# Fitting a nanobody to a Bifidobacterium chaperone activity ATPase

The surface this nanobody covers is a helix bordered by loops and strands, mixing small, hydrophobic and acidic side chains. It belongs to a chaperone activity ATPase from Bifidobacterium, and the sequence here may be just one domain of that protein.

Target: MATYNPIDDISSKFSITFPEKVKVLKDESETSFHGDGFRYYRIAIADNEEVTDTVLDDESYSTGNLTEDDKSIIAGTIAEFDLDVQPSALYGRPHKTVFNGYDTLVIIKGSQNNEFYLFESIL

Starting nanobody: QVQLQESGGGLVQAGGSLRLSCKASGIDLQEYNTTWYRQAPGKERELVALINPNNRTVTVDSVKGRFTISRDNVQNTVYLEMNNLKPEDTAVYYCNANPNPRGTSYWGQGTQVTVSS

Structure prediction before any mutation:
Amino acid sequence: MATYNPIDDISSKFSITFPEKVKVLKDESETSFHGDGFRYYRIAIADNEEVTDTVLDDESYSTGNLTEDDKSIIAGTIAEFDLDVQPSALYGRPHKTVFNGYDTLVIIKGSQNNEFYLFESIL
Amino acid sequence: QVQLQESGGGLVQAGGSLRLSCKASGIDLQEYNTTWYRQAPGKERELVALINPNNRTVTVDSVKGRFTISRDNVQNTVYLEMNNLKPEDTAVYYCNANPNPRGTSYWGQGTQVTVSS
Repeated sequence: MATYNPIDDISSKFSITFPEKVKVLKDESETSFHGDGFRYYRIAIADNEEVTDTVLDDESYSTGNLTEDDKSIIAGTIAEFDLDVQPSALYGRPHKTVFNGYDTLVIIKGSQNNEFYLFESIL
Repeated sequence: QVQLQESGGGLVQAGGSLRLSCKASGIDLQEYNTTWYRQAPGKERELVALINPNNRTVTVDSVKGRFTISRDNVQNTVYLEMNNLKPEDTAVYYCNANPNPRGTSYWGQGTQVTVSS
């Protein structure tokens, strides 16, 4: 019997590696029958968890502007799930965008502890 | 063939109100995420408010409680009602229609809002 783990699914889909111990704090991933649409996760890692050579590596994040597409994915996801987070609180934070064809993953560092926002747009 | 036409901008004193309109042709805004952005001189473009096909909305903190986004599906028009305007709201306001997730975005030409102190 296979156990669903959204981090493993994301890792396989985008060909990326997460740290070994990732806790899923929030999972809003039920969008459509065909699996397309928006998905939202909040995750956390231990304060001393090694992130080198993972997608969460601190040196790989951008502090520049999010693209128009990334902003649209974030705001659209917040609207879809009526999330209790403001887009403006996320737009100025370190971020990273990963693509797999038309599918997009936007990762945003949280303000506290080793927490991250994951915004997934599946086409 | 697709056009988004913004209107309703202008010069207003602080504390005043304006209502911006984004009228679409060639697409049905009910099928799109429609977003108001603004860009002040020397600043980066910022999202202000979004309305999705299901009438759910997002409004950024800087304008929350003062700005309201809405859609009239009969008129194929999205509105931004701006109340208690402040000088920092001075910007060119742009309408954007984006078929979620990464489809082609459509942009209007922008409408200037100037709030005098």

Every structure and outcome below is a computer prediction, with no laboratory measurement behind it. Numbering runs sequentially along each chain rather than by an antibody scheme. Target residues are marked as such, and all others belong to the nanobody, whose binding loops are CDR1, CDR2 and CDR3.

Each design is built from and compared with the best so far, called the template. The first template is the starting nanobody, which cannot be placed reliably on the target.

## CDR3 and its neighbouring loops

Q: With no trustworthy contacts to go on, what comes of aspartate in place of Asn33, serine in place of both Asn54 and Asn98, and leucine in place of Arg102, swaps spanning all three loops?

A: The design underperforms in silico and is dropped. Its placement is also uncertain, so contacts offer no explanation.

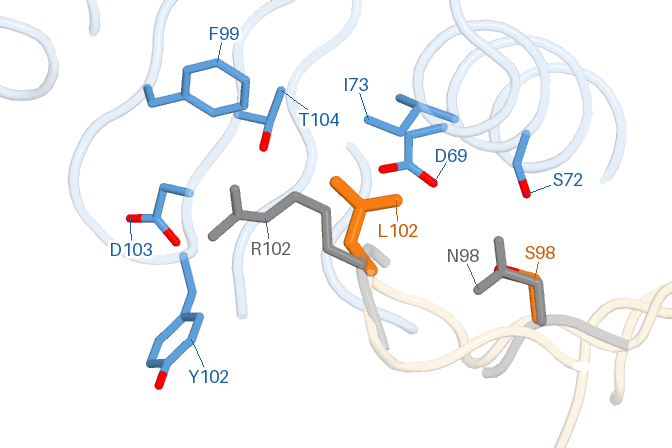
Leucine in place of Arg102 and serine in place of Asn98, with old side chains gray, new ones orange, and target residues including Asp69, Ser72 and Tyr102 blue. Dashes in these pictures mark polar contacts in a single prediction; the text counts only contacts that most of the models share.

Q: What about serine in place of Pro99, a CDR3 residue whose contacts are likewise unknown?

A: Predicted binding is improved, and this becomes the template. The nanobody now has a definite placement, yet Ser99 makes no consistent contact. Proline restricts the backbone, so removing it may let CDR3 take a more suitable shape.

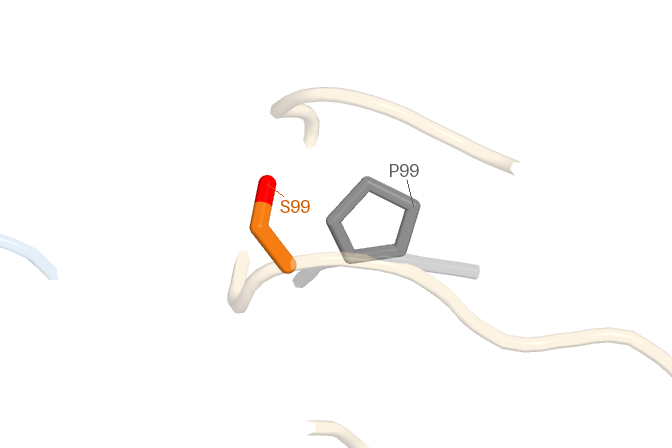
Serine in place of Pro99, with no target residue near enough to draw.

Q: Arg102 rests against target Phe99 and hydrogen-bonds to target Thr104. What does leucine in place of Arg102 do on its own?

A: It is expected to hurt, so arginine stays. Leu102 lies against target Tyr102 instead. Its side chain cannot hydrogen-bond, and the new contact apparently fails to repay those lost.

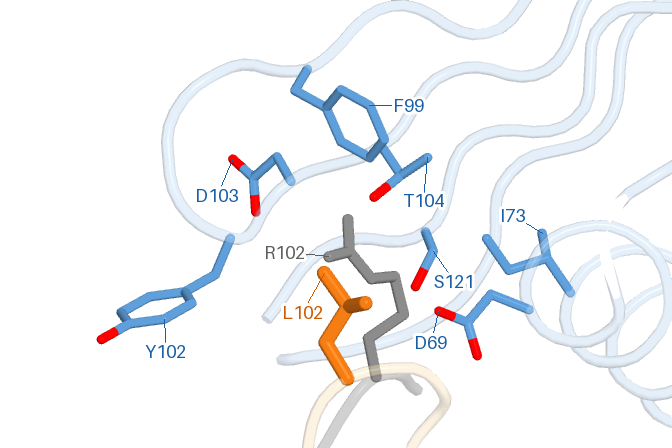
Leucine in place of Arg102, near target Phe99, Tyr102 and Thr104.

Q: In CDR2, Val58 sits against target Ile78, Ala79 and Pro87. In CDR3, Asn98 grazes target Ser72, Pro101 meets target Phe38, and Arg102 holds target Phe99 and Thr104. What follows from leucine in place of Val58, lysine in place of Asn98, arginine in place of Pro101 and leucine in place of Arg102?

A: Predicted binding is sharply reduced, and the template stands. No reliable placement remains. Leu102 is a suspect, having hurt alone, but the blame cannot be divided.

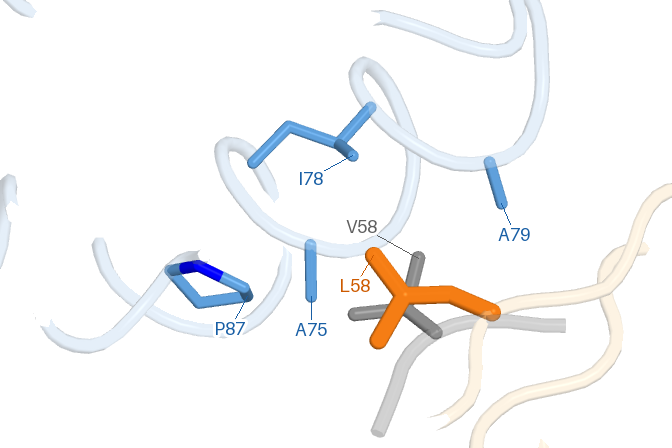
Leucine in place of Val58, near target Ala75, Ile78, Ala79 and Pro87.

## CDR2 and the target helix

Q: Leu50 in CDR2 touches target Ala75. Does isoleucine in place of Leu50 matter?

A: The swap is predicted to destabilize the complex and is discarded. Ile50 still touches target Ala75, but Pro101 loses target Phe38. Branching closer to the backbone may disturb how the loops settle.

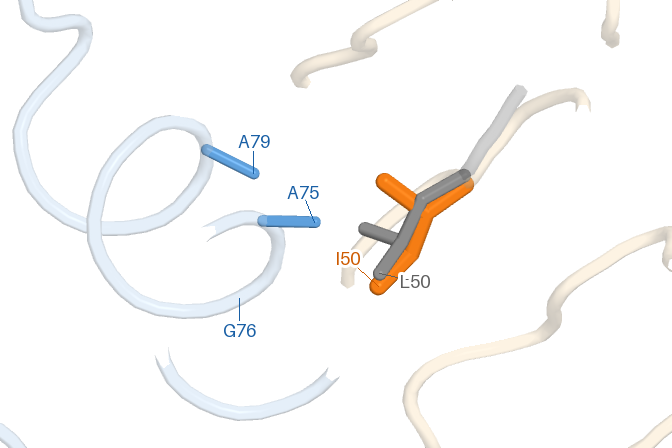
Isoleucine in place of Leu50, near target Ala75, Gly76 and Ala79.

Q: Val58 still covers target Ile78, Ala79 and Pro87, while Gly103 in CDR3 only brushes target Leu123. How does leucine in place of Val58 fare alongside arginine in place of Gly103?

A: The pair outperforms the template in silico and is carried forward. Leu58 adds target Ala75 to the patch, and Arg103 lies against target Phe99 and Tyr102, hydrogen-bonding to the backbone of target Gly101. The nanobody shifts: Asn33 bonds to target Ser72 and Asn52 to the backbone of target Gly76, while Pro101 and Arg102 leave their former partners. Fuller hydrophobic cover and arginine's reach could both contribute.

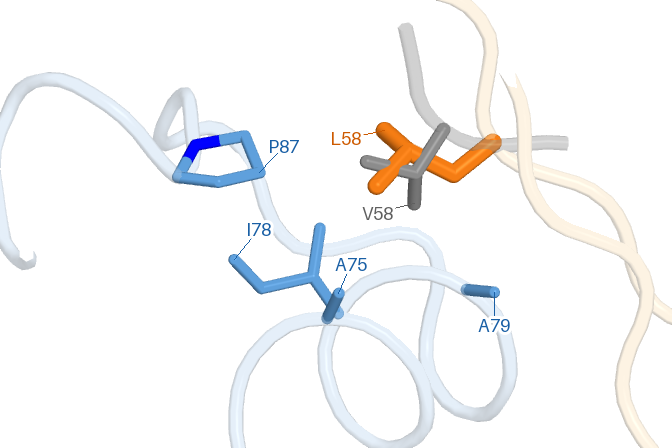
Leucine in place of Val58, near target Ala75, Ile78, Ala79 and Pro87.

## CDR3 along the helix

Q: Arg56 in CDR2 touches target Ala79 and Glu80, bonding to the latter's backbone. Asn98 hydrogen-bonds to target Asp69 and Ser72, Asn100 bonds to target Ser72 and touches target Ile73, and Pro101 meets target Leu123. What happens with lysine in place of Arg56, tryptophan in place of Asn98, leucine in place of Asn100 and arginine in place of Pro101?

A: Together they are predicted to stabilize the complex, giving a new template. The nanobody moves again, with Lys56 against target Glu80 and Trp98 against target Ser72. Leu100 nestles among target Asp36, Phe38 and Ile73. Arg101 touches target Leu123 and bonds to the backbone of target Gly35.

Target Asp36 now hydrogen-bonds with the backbones of Leu100 and Arg101, and with Asn33, which leaves target Ser72. Hydrophobic packing beside a polar anchor plausibly explains the gain, though no single swap can claim it.

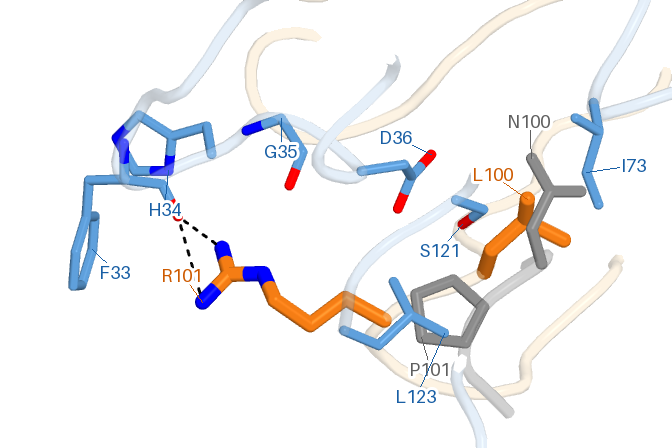
Leucine in place of Asn100 and arginine in place of Pro101, near target Gly35, Asp36, Ile73 and Leu123.

Q: Trp98 leans on target Ser72. What about a smaller ring, phenylalanine in place of Trp98?

A: This is expected to be a weaker binder, so tryptophan remains. Phe98 touches target Asp69, Ser72 and Ile73, but the nanobody shifts. Asn33 returns to target Ser72, framework Tyr37 bonds to target Glu68, and both Asn33 and Leu100 release target Asp36. The added contacts seem not to cover that loss.

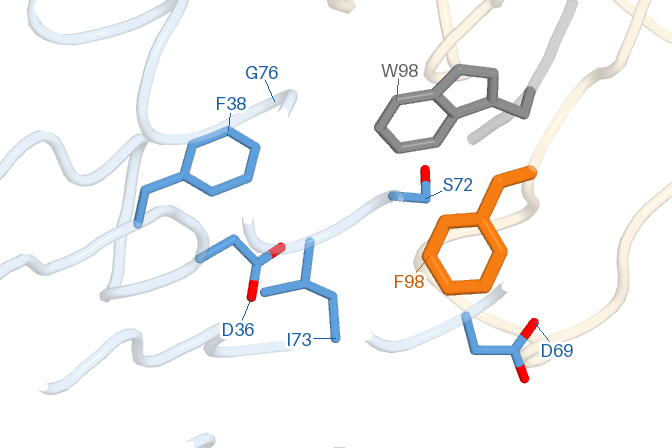
Phenylalanine in place of Trp98, near target Asp36, Asp69, Ser72 and Ile73.

## CDR1 and the wider interface

Q: Glu31 in CDR1 has no lasting contact. What does isoleucine in place of Glu31 bring?

A: Predicted binding is essentially unchanged, and the template keeps glutamate. Ile31 reaches target His34, a contact that apparently adds little.

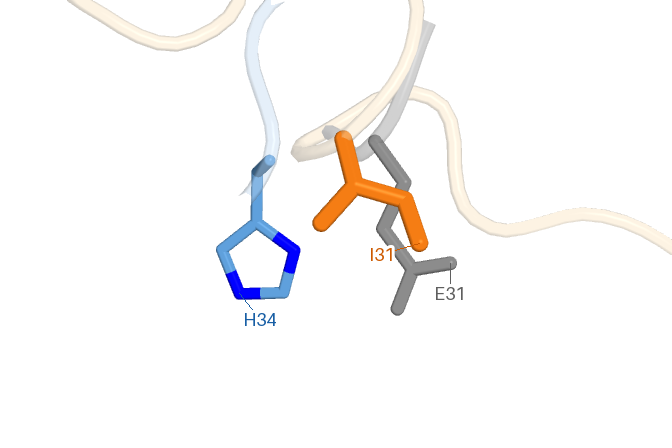
Isoleucine in place of Glu31, near target His34.

Q: Leu50 touches target Ala75, while Arg101 bonds to target Gly35 and Asp36 and rests on target Leu123. What of aspartate in place of Leu50 with tyrosine in place of Arg101?

A: The design underperforms badly in silico and is set aside. It has no dependable placement. A charge beside alanine's methyl group could be costly, as could disturbing the bonds to the target loop, but the effects are not separated.

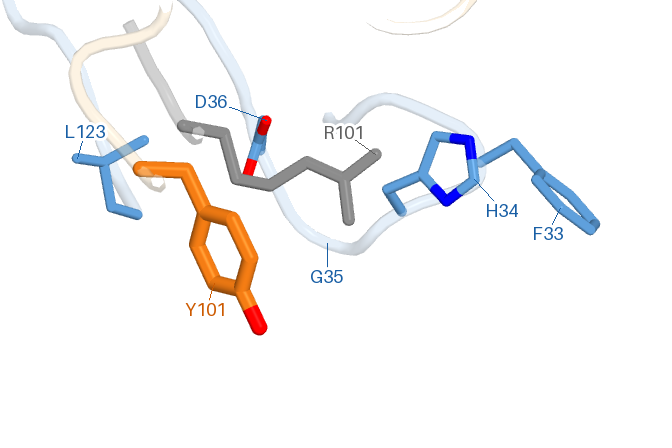
Tyrosine in place of Arg101, near target Gly35, Asp36 and Leu123.

Q: Asn54 bonds to target Glu80, Leu58 covers the patch around target Ile78, Leu100 meets target Asp36, Phe38 and Ile73, and Arg103 touches target Tyr102. How do histidine in place of Asn54, phenylalanine in place of Leu58, aspartate in place of Leu100 and methionine in place of Arg103 fare?

A: They are expected to hurt greatly, and none is kept. The nanobody no longer docks convincingly. Asp100 would put an acid beside hydrophobic residues and target Asp36, a likely mismatch, though the other swaps may contribute.

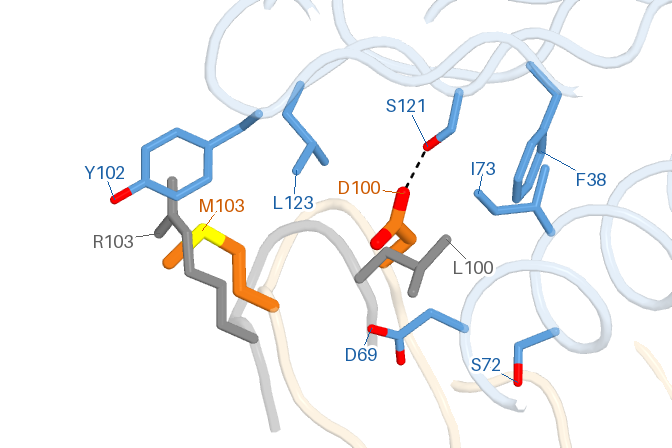
Aspartate in place of Leu100 and methionine in place of Arg103, near target Phe38, Ile73 and Tyr102.

## CDR3 from Trp98 to Arg103

Q: What if the side chain resting on target Ser72 is removed, with glycine in place of Trp98?

A: Predicted binding is greatly reduced, so the template holds. Gly98 scarcely reaches target Ser72, and the nanobody shifts. Asn33 and Leu100 lose their bonds to target Asp36, and Leu58 leaves target Ala75. Tryptophan's bulk may brace the loop, where glycine leaves a gap and adds flexibility.

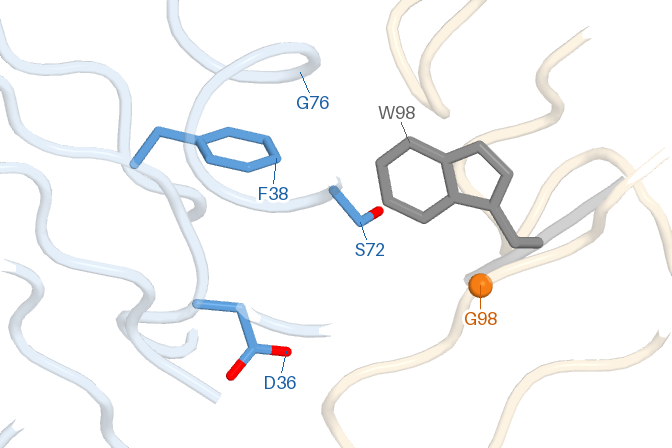
Glycine in place of Trp98, near target Asp36, Phe38, Ser72 and Gly76.

Q: With Trp98 on target Ser72 and Arg101 engaging target Gly35, Asp36 and Leu123, what results from histidine in place of Trp98 and phenylalanine in place of Arg101?

A: The design roughly matches the template in silico and is not adopted. In a shifted arrangement, His98 touches target Glu68, Asp69 and Ser72, bonding to that aspartate, and Phe101 finds target Tyr102. Asn33 and Leu100 lose target Asp36, so other contacts can apparently compensate for that anchor.

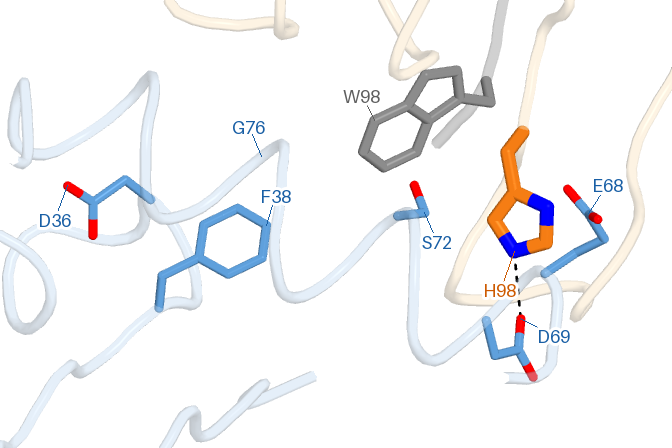
Histidine in place of Trp98, near target Glu68, Asp69 and Ser72.

Q: Asn33, Leu100 and Arg101 all bond to target Asp36, and Arg103 touches target Tyr102. What about arginine in place of Asn33, histidine in place of Leu100, glutamine in place of Arg101 and leucine in place of Arg103?

A: A much weaker binder is expected, and the swaps are dropped. The nanobody repositions, with Arg33 bonding to target Ser72 and touching target Phe38 and Gly76. His100 bonds to target Ser121 and joins Gln101 against target Leu123, while Leu103 stays on target Tyr102. Losing the bonds to target Asp36, and that from Asn52 to target Glu80, may outweigh these contacts.

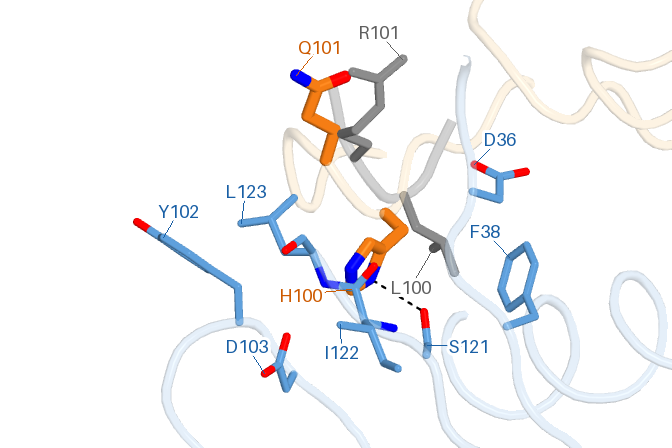
Histidine in place of Leu100 and glutamine in place of Arg101, near target Asp36, Ser121 and Leu123.

Q: In this template Arg102 has no regular partner on the target. What does glutamine in place of Arg102 do?

A: It is predicted to destabilize the complex, so arginine is retained. Gln102 has no regular partner either, yet Asn33 and Leu100 lose target Asp36. The effect looks indirect, perhaps through loop shape or lost positive charge near an acidic surface.

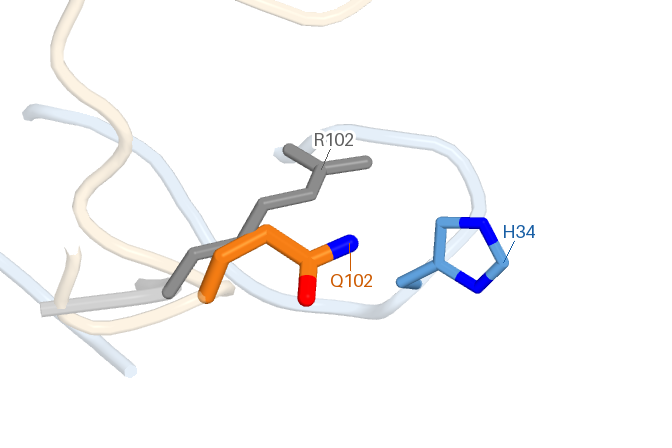
Glutamine in place of Arg102, near target His34.

Q: Back at the contact with target Ser72, how does tyrosine in place of Trp98 compare?

A: It underperforms in silico and is left behind. Like phenylalanine, Tyr98 touches target Asp69, Ser72 and Ile73, while the nanobody shifts and Asn33 and Leu100 part from target Asp36. A single ring seems to seat the loop differently.

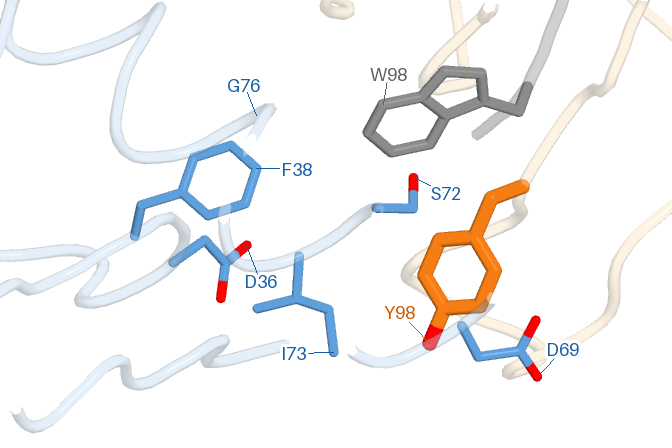
Tyrosine in place of Trp98, near target Asp36, Asp69, Ser72 and Ile73.

Q: And what of a flexible polar side chain against target Ser72, glutamine in place of Trp98?

A: Predicted binding is reduced, and tryptophan stays. Gln98 keeps that contact and bonds to target Asp69, but Asn33 and Leu100 again lose target Asp36. Tryptophan's value probably lies partly in positioning its neighbours.

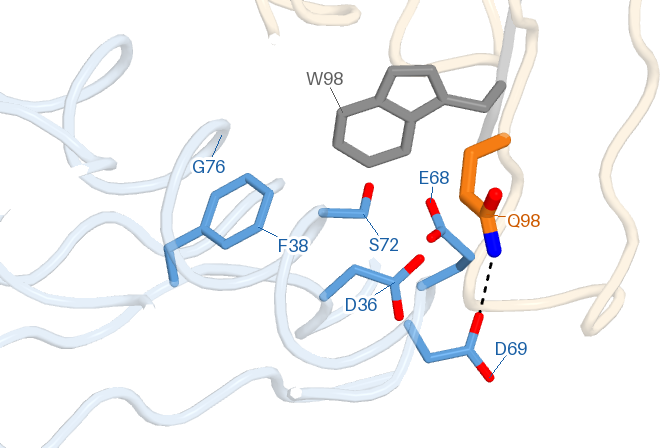
Glutamine in place of Trp98, near target Asp36, Asp69 and Ser72.

## The whole interface

The best design carries Lys56, Leu58, Trp98, Ser99, Leu100, Arg101 and Arg103. It far outperforms the starting nanobody in silico, and its interface is predicted with confidence.

Final nanobody: QVQLQESGGGLVQAGGSLRLSCKASGIDLQEYNTTWYRQAPGKERELVALINPNNKTLTVDSVKGRFTISRDNVQNTVYLEMNNLKPEDTAVYYCNAWSLRRRTSYWGQGTQVTVSS

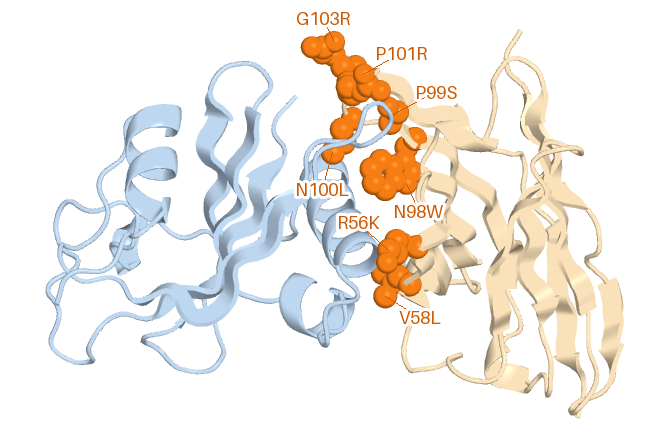
The whole final complex, with the target pale blue, the nanobody pale orange and side chains that differ from the start as orange spheres.

On the target helix, the predictions favor aliphatic side chains from CDR2: Leu50 on target Ala75, and Leu58 across target Ala75, Ile78, Ala79 and Pro87. Polar residues border this patch, with Asn52, Asn54 and Lys56 at target Glu80 and framework Asp61 at target Gln86.

In CDR3 they favor bulky Trp98 on target Ser72, serine over proline at 99, and hydrophobic Leu100 against target Phe38 and Ile73. This arrangement lets Asn33 and the backbone at 100 and 101 bond to target Asp36. Arginines complete the loop, with Arg101 on target Leu123, Arg103 on target Tyr102 and Arg102 apparently helping indirectly.

They disfavor isoleucine at 50, leucine or glutamine at 102, and every lone replacement tried for Trp98, above all glycine. Aspartate at 50 or 100 also looks risky, though that evidence comes only from combined swaps.